Nanobody variants against a streptococcal XRE family protein

We begin with a nanobody that rests against helices and adjoining loops of its target, mainly through CDR2 and CDR3. The target is a putative transcriptional regulator of the XRE family from Streptococcus. Every structure and effect on binding here is computed, with none measured in a laboratory.

The target sequence: MALDQFVAERIQTLRKDFHLTQEQLAEAAGLDVSSIAKIERGERSNIKVNTLEKIVDAFGLSMSTFFQQHVHDKDENASNDLSFEKFQKTLLRLSPEKRKEYLKLFEAIVNVESMQY

The starting nanobody: DVQLVESGGGLVQPGGSLRLSCAASGFTFSRYNMGWFRQAPGKEREFIGGITRSYGITYYAVSVKGRFTISRDNSKNTLYLQMNSLRPEDTAVYYCAAARDGFPLREEGYDYWGQGTLVTVSS

Structure prediction before any mutation:
Amino acid sequence: MALDQFVAERIQTLRKDFHLTQEQLAEAAGLDVSSIAKIERGERSNIKVNTLEKIVDAFGLSMSTFFQQHVHDKDENASNDLSFEKFQKTLLRLSPEKRKEYLKLFEAIVNVESMQY
Amino acid sequence: DVQLVESGGGLVQPGGSLRLSCAASGFTFSRYNMGWFRQAPGKEREFIGGITRSYGITYYAVSVKGRFTISRDNSKNTLYLQMNSLRPEDTAVYYCAAARDGFPLREEGYDYWGQGTLVTVSS
Repeated sequence: MALDQFVAERIQTLRKDFHLTQEQLAEAAGLDVSSIAKIERGERSNIKVNTLEKIVDAFGLSMSTFFQQHVHDKDENASNDLSFEKFQKTLLRLSPEKRKEYLKLFEAIVNVESMQY
Repeated sequence: DVQLVESGGGLVQPGGSLRLSCAASGFTFSRYNMGWFRQAPGKEREFIGGITRSYGITYYAVSVKGRFTISRDNSKNTLYLQMNSLRPEDTAVYYCAAARDGFPLREEGYDYWGQGTLVTVSS
């Protein structure tokens, strides 16, 4: 998928997920009312980096998260991946030493239960 | 040492108004997206609205749109929820929550949570 097409589709998906009109998003990002519509229709393939940055920040996202094409919005049959991501964030707040110890303990628990069945 | 402390809950008659506050400490408030959630007795916690960090986009669940207004004051590290035209079905414990990066529409996307404040709407 071309980068400009990806950007247009990603903006539209996020806007709909936030229940925003194109006008509401443009206003929040400090852009002309028609700017989001033109971007989403592919009429503005030369999006300035600063314009994209304003839109991405209006969603409260980092640029890296914006460009992740495999974010959970593509998986309509999503499992408990969001719960797993929350657990990963909790572990990352620990010191590296404690995180390693807890992972060892969790692996041991899982292995014992597997052996019992 | 992160804290989110809600206040301003109480008993109100249908059609009345309340203003909730969420005082934040222990993190850089201006760098976080903020959300309001509520949990009615016997129900799951539900997203009711949020406000983004930089440009302050507000967005609301359909059930509260037009009646509730979210604002923030970064100089006071405080998030607000103005609730108007209250109905008995708005009775719930109200929670504020903070997220650094992600989608503020689901509770799993939030890093920090308050303890909640009770709002009761009864005739």

Numbering is sequential along each chain and follows no antibody scheme. In CDR1, N33 hydrogen-bonds to the backbone of target G60. CDR2 gathers around target A28, D57 and A58, with binder R53 forming a salt bridge to that aspartate. In CDR3, D101 hydrogen-bonds to target S62 and T65, and F103 lies against target L14, F18 and V71. Each variant is built on the best design so far, the current lead, and compared with it. Substitutions always refer to the binder.

With T52→W + Y55→L in CDR2, predicted affinity is lower. In the lead, the threonine hydrogen-bonds to the backbone of target A58, and the tyrosine covers target A28, D57 and A58. The variant cannot be placed reliably, perhaps because tryptophan crowds the site.

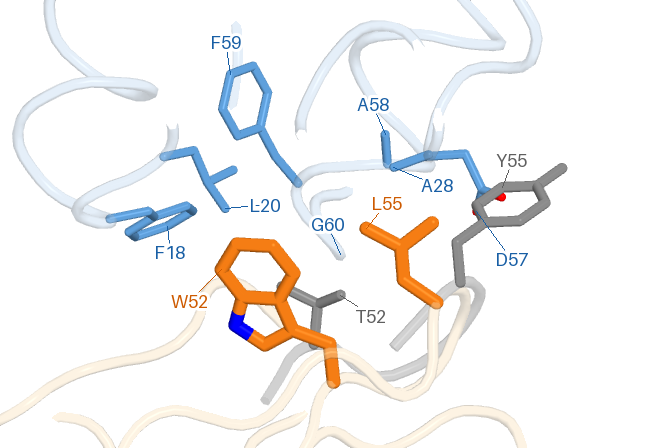
T52→W + Y55→L near target A28, D57 and A58, with old side chains gray, new ones orange and target residues blue. In every panel, a dashed line is a polar contact in that particular model; some don't hold up in repeat predictions, and the text doesn't count them.

D101→K, in CDR3, scores below the current lead. The aspartate hydrogen-bonds to target S62 and T65, including the serine's backbone, while the lysine variant has no dependable pose. Lysine is longer and its side chain cannot accept hydrogen bonds, so it probably cannot serve the same partners.

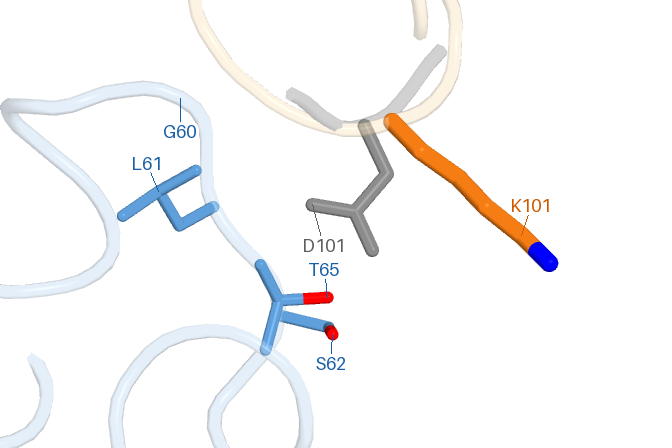
D101→K beside target L61, S62 and T65.

S54→N, in CDR2, leaves predicted binding essentially unchanged. Both small polar residues hydrogen-bond to target D57, which may explain the tolerance, although binder R53 loses its bond to the backbone of target L61. We keep serine.

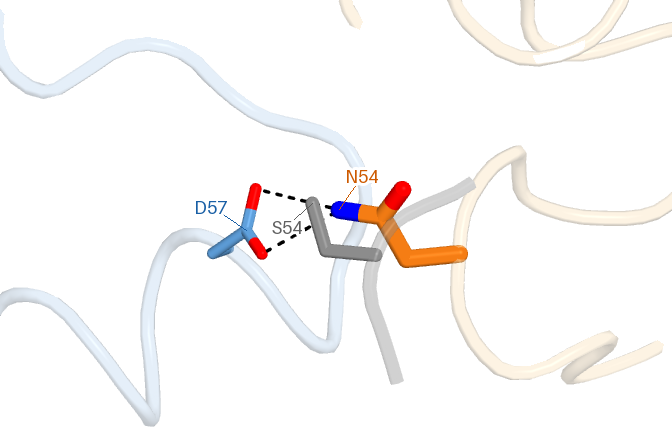
S54→N beside target D57.

Y55→L alone scores about level with the current lead. Leucine only grazes target D57, giving up the ring's broader contact, and the nanobody shifts. Binder R53 loses its salt bridge, while binder Y59 gains a possibly compensating hydrogen bond to the backbone of target A58. Tyrosine stays.

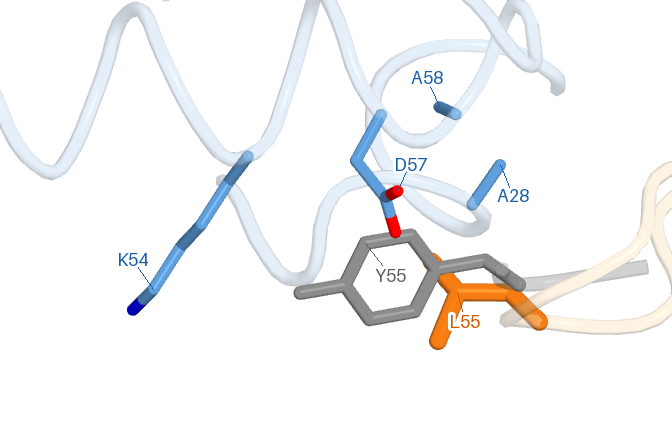
Y55→L among target A28, K54, D57 and A58.

For I57→V, also in CDR2, predicted binding is improved. Valine, one carbon smaller, keeps contact with target A28 and A58 but leaves target L20. The nanobody resettles: its R53 salt bridge goes, while its T52 and the backbone of its S54 gain hydrogen bonds to target D57. The smaller side chain may let the loop sit better around that aspartate. This becomes the current lead.

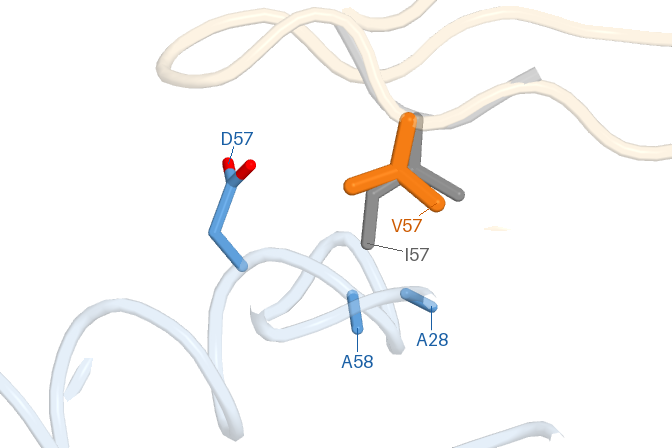
I57→V near target A28, D57 and A58.

On this background, Y55→L has a negative predicted effect. The tyrosine now hydrogen-bonds to target E53 and lies along target E53, K54 and D57. Leucine retains only the contact and backbone hydrogen bond with the aspartate. The ring appears to do more in the new pose, so a previously neutral substitution now has a cost.

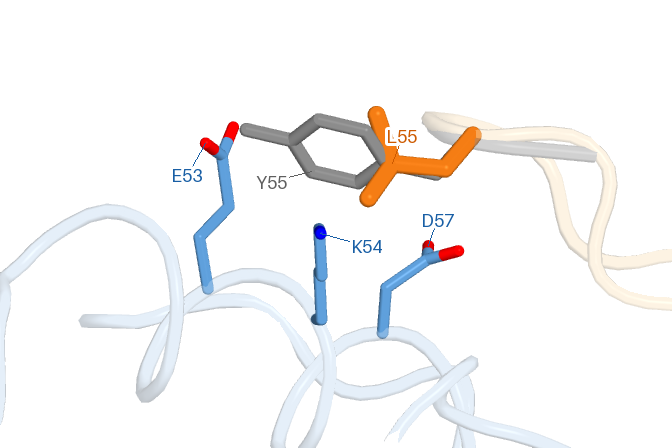
Y55→L beside target E53, K54 and D57.

With Y55→E, predicted affinity is lower. The ring that lay along the helix is gone, and no reliable pose emerges. A negative charge near target E53 and D57 would plausibly be repelled.

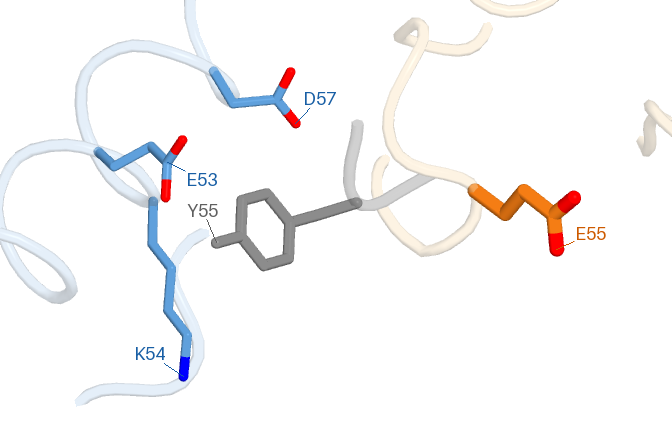
Y55→E beside target E53, K54 and D57.

F103→H, in CDR3, scores above the current lead and replaces it. Histidine still touches target F18, though the backbone hydrogen bond to target F59 goes. Binder P104 now meets both phenylalanines, and binder R106 gains a salt bridge to target D17. These gains may outweigh losses in CDR2, including a hydrogen bond from binder S54 to target D57.

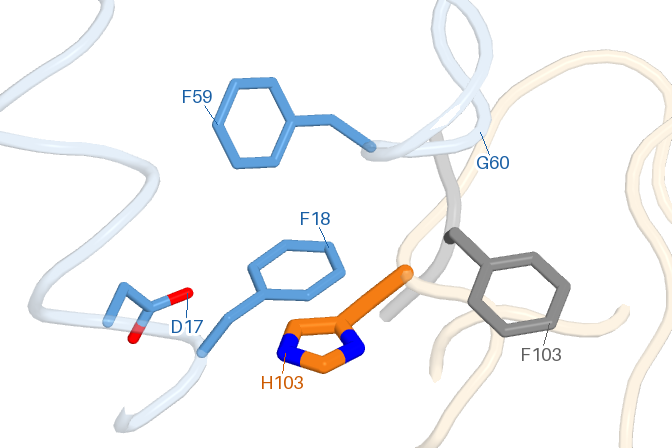
F103→H near target D17, F18, F59 and G60.

For H103→F + G109→S, both in CDR3, predicted affinity is higher, and we carry both forward. Where histidine touched only target F18, the restored phenylalanine reaches target F18, L20 and F59. Binder R106 also settles against target F18, while binder P104 loses its contacts. Position 109 makes no steady target contact before or after, yet it is the only difference from the earlier I57→V lead. Serine might influence the loop's shape, but the contacts do not explain its role.

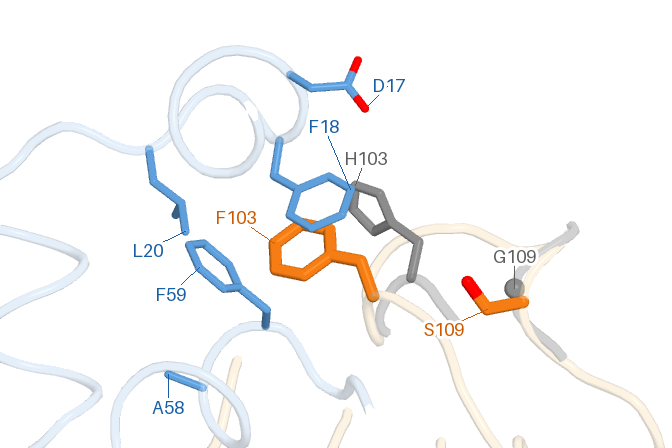
H103→F + G109→S with target D17, F18, L20 and F59.

T52→N scores far below the current lead. The threonine both touches and hydrogen-bonds to target D57, whereas the asparagine variant has no trustworthy placement. Polarity alone seems insufficient here, and threonine's compact, branched shape may matter.

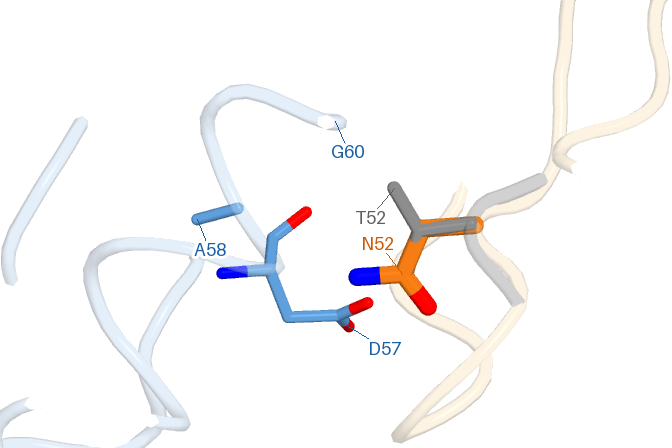
T52→N near target D57, A58 and G60.

With G102→P + R106→L in CDR3, predicted binding is greatly reduced. In the lead, the glycine shares a backbone hydrogen bond with target G60, and the arginine pairs with target D17. Proline restricts the backbone and lacks an amide hydrogen, while leucine removes the charge. Either could be responsible, and the variant's pose is too uncertain to interpret.

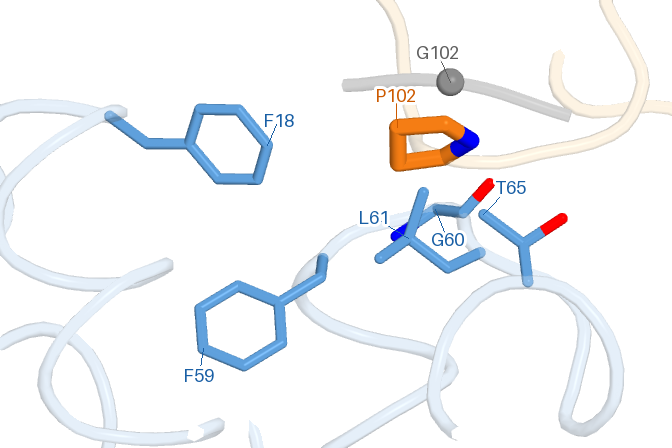
G102→P near target F18, F59, G60 and L61.

The predicted effect of T52→G + S54→P is strongly negative. Both original residues hold target D57, and neither replacement keeps a steady contact. The nanobody shifts, and its Y55 loses target E53 and K54. New contacts around target F18, H19 and L20 apparently fail to make up the difference.

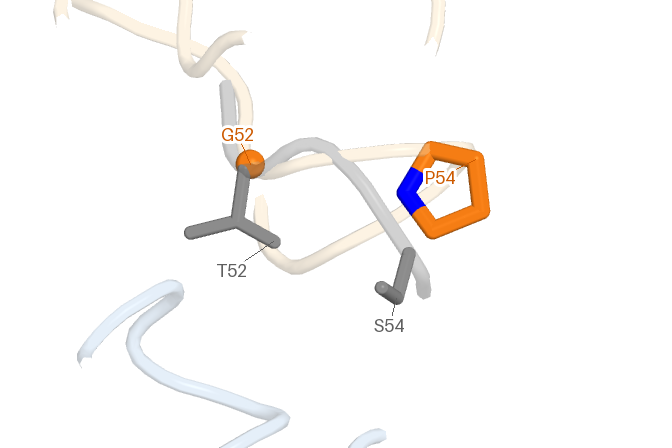
A close view of T52→G + S54→P in the binder.

For T52→G + S54→V, predicted affinity is much lower. The same two partners of target D57 are replaced, this time leaving no credible pose. Losing threonine is a plausible common cause, though neither pair isolates it.

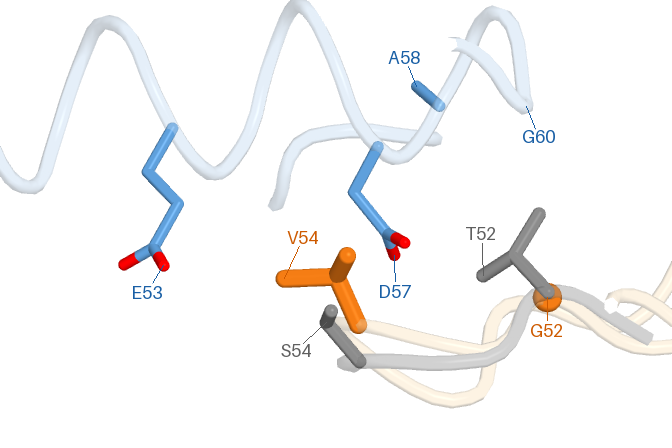
T52→G + S54→V near target E53, D57, A58 and G60.

S54→G + Y55→W scores far below the current lead. Both positions keep their backbone hydrogen bonds to target D57, but glycine gives up serine's packing there. Tryptophan touches target K54 and D57 but loses target E53. Backbone bonds alone seem insufficient, although we cannot divide the cost between the substitutions.

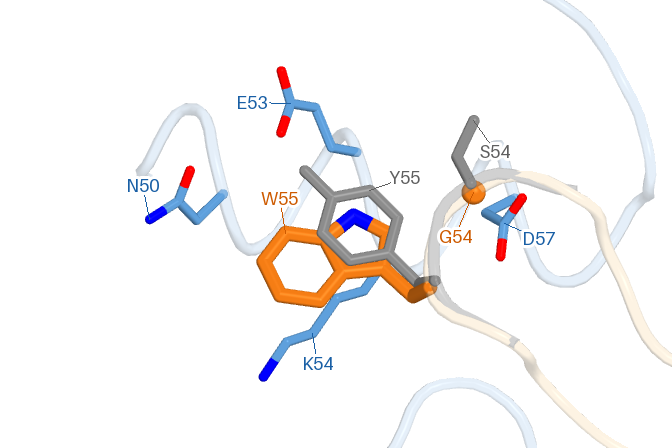
S54→G + Y55→W near target N50, E53, K54 and D57.

With R106→K, predicted binding is reduced. Lysine still rests on target F18 but loses both the salt bridge to target D17 and the hydrogen bond to its backbone. Since the charge is the same, arginine's reach and broad hydrogen-bonding tip probably make the difference.

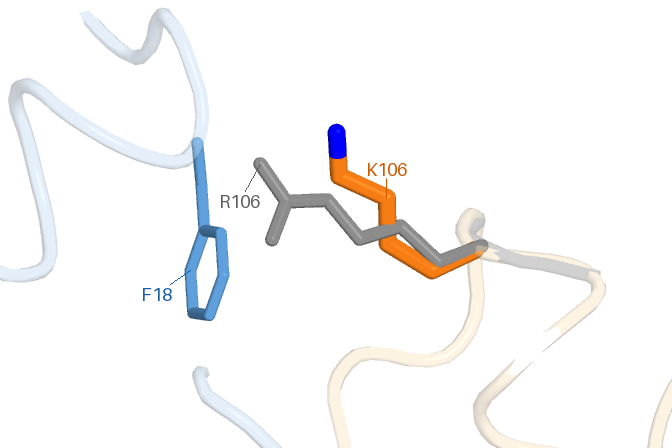
R106→K beside target F18.

F103→V has a large negative predicted effect. Valine keeps target F18 but loses target L20 and F59, and binder V57 comes away from target A58. A small aliphatic residue seems a poor substitute for a ring at a position where histidine also served.

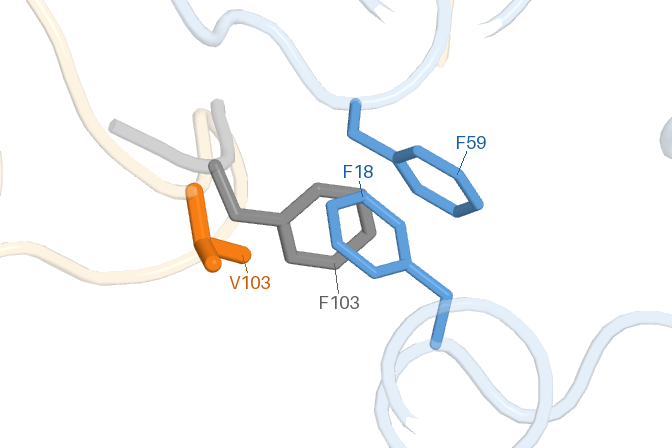
F103→V beside target F18 and F59.

With N33→A + D101→F, predicted affinity is far lower. The substitutions remove side chains that hydrogen-bond to target G60, S62 and T65, and the variant cannot be positioned with confidence. Nonpolar residues probably suit this stretch poorly, but their separate effects are unknown.

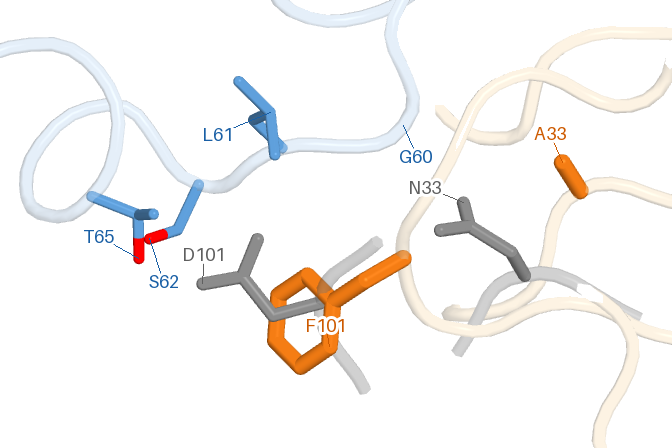
N33→A + D101→F near target G60, L61, S62 and T65.

The best design overall differs from the start by I57→V + G109→S, with phenylalanine back at 103. Its predicted affinity is far higher than the start's, and its interface is modelled with moderate confidence.

Its sequence: DVQLVESGGGLVQPGGSLRLSCAASGFTFSRYNMGWFRQAPGKEREFIGGITRSYGVTYYAVSVKGRFTISRDNSKNTLYLQMNSLRPEDTAVYYCAAARDGFPLREESYDYWGQGTLVTVSS

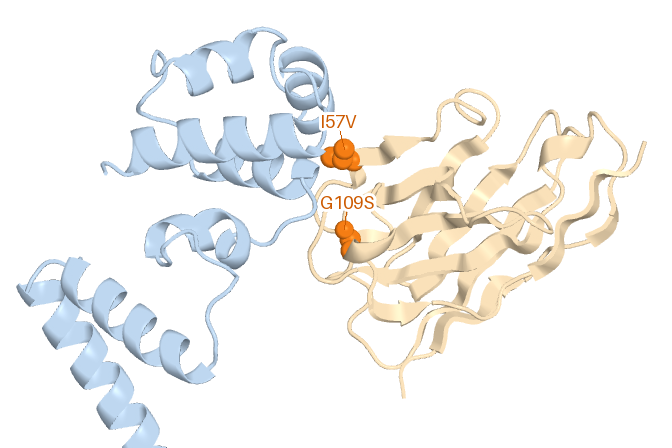
The final complex, with the target pale blue, the binder pale orange and side chains that differ from the start as orange spheres.

So what does this target want from a binder? The predictions favor a CDR2 fitted around target D57, with threonine at 52, a small polar residue at 54, tyrosine at 55 reaching target E53, and a compact valine at 57 against target A28 and A58. Along target G60 to T65, they favor the hydrogen bonds made by binder N33, R53, D101 and G102. Further along CDR3, they favor a ring at 103 against target F18, arginine at 106 for target D17, and serine at 109, whose role remains unexplained. They argue against replacing binder T52 or D101, putting an acid at 55, shrinking 103 to valine, or assuming that lysine can do arginine's work at 106.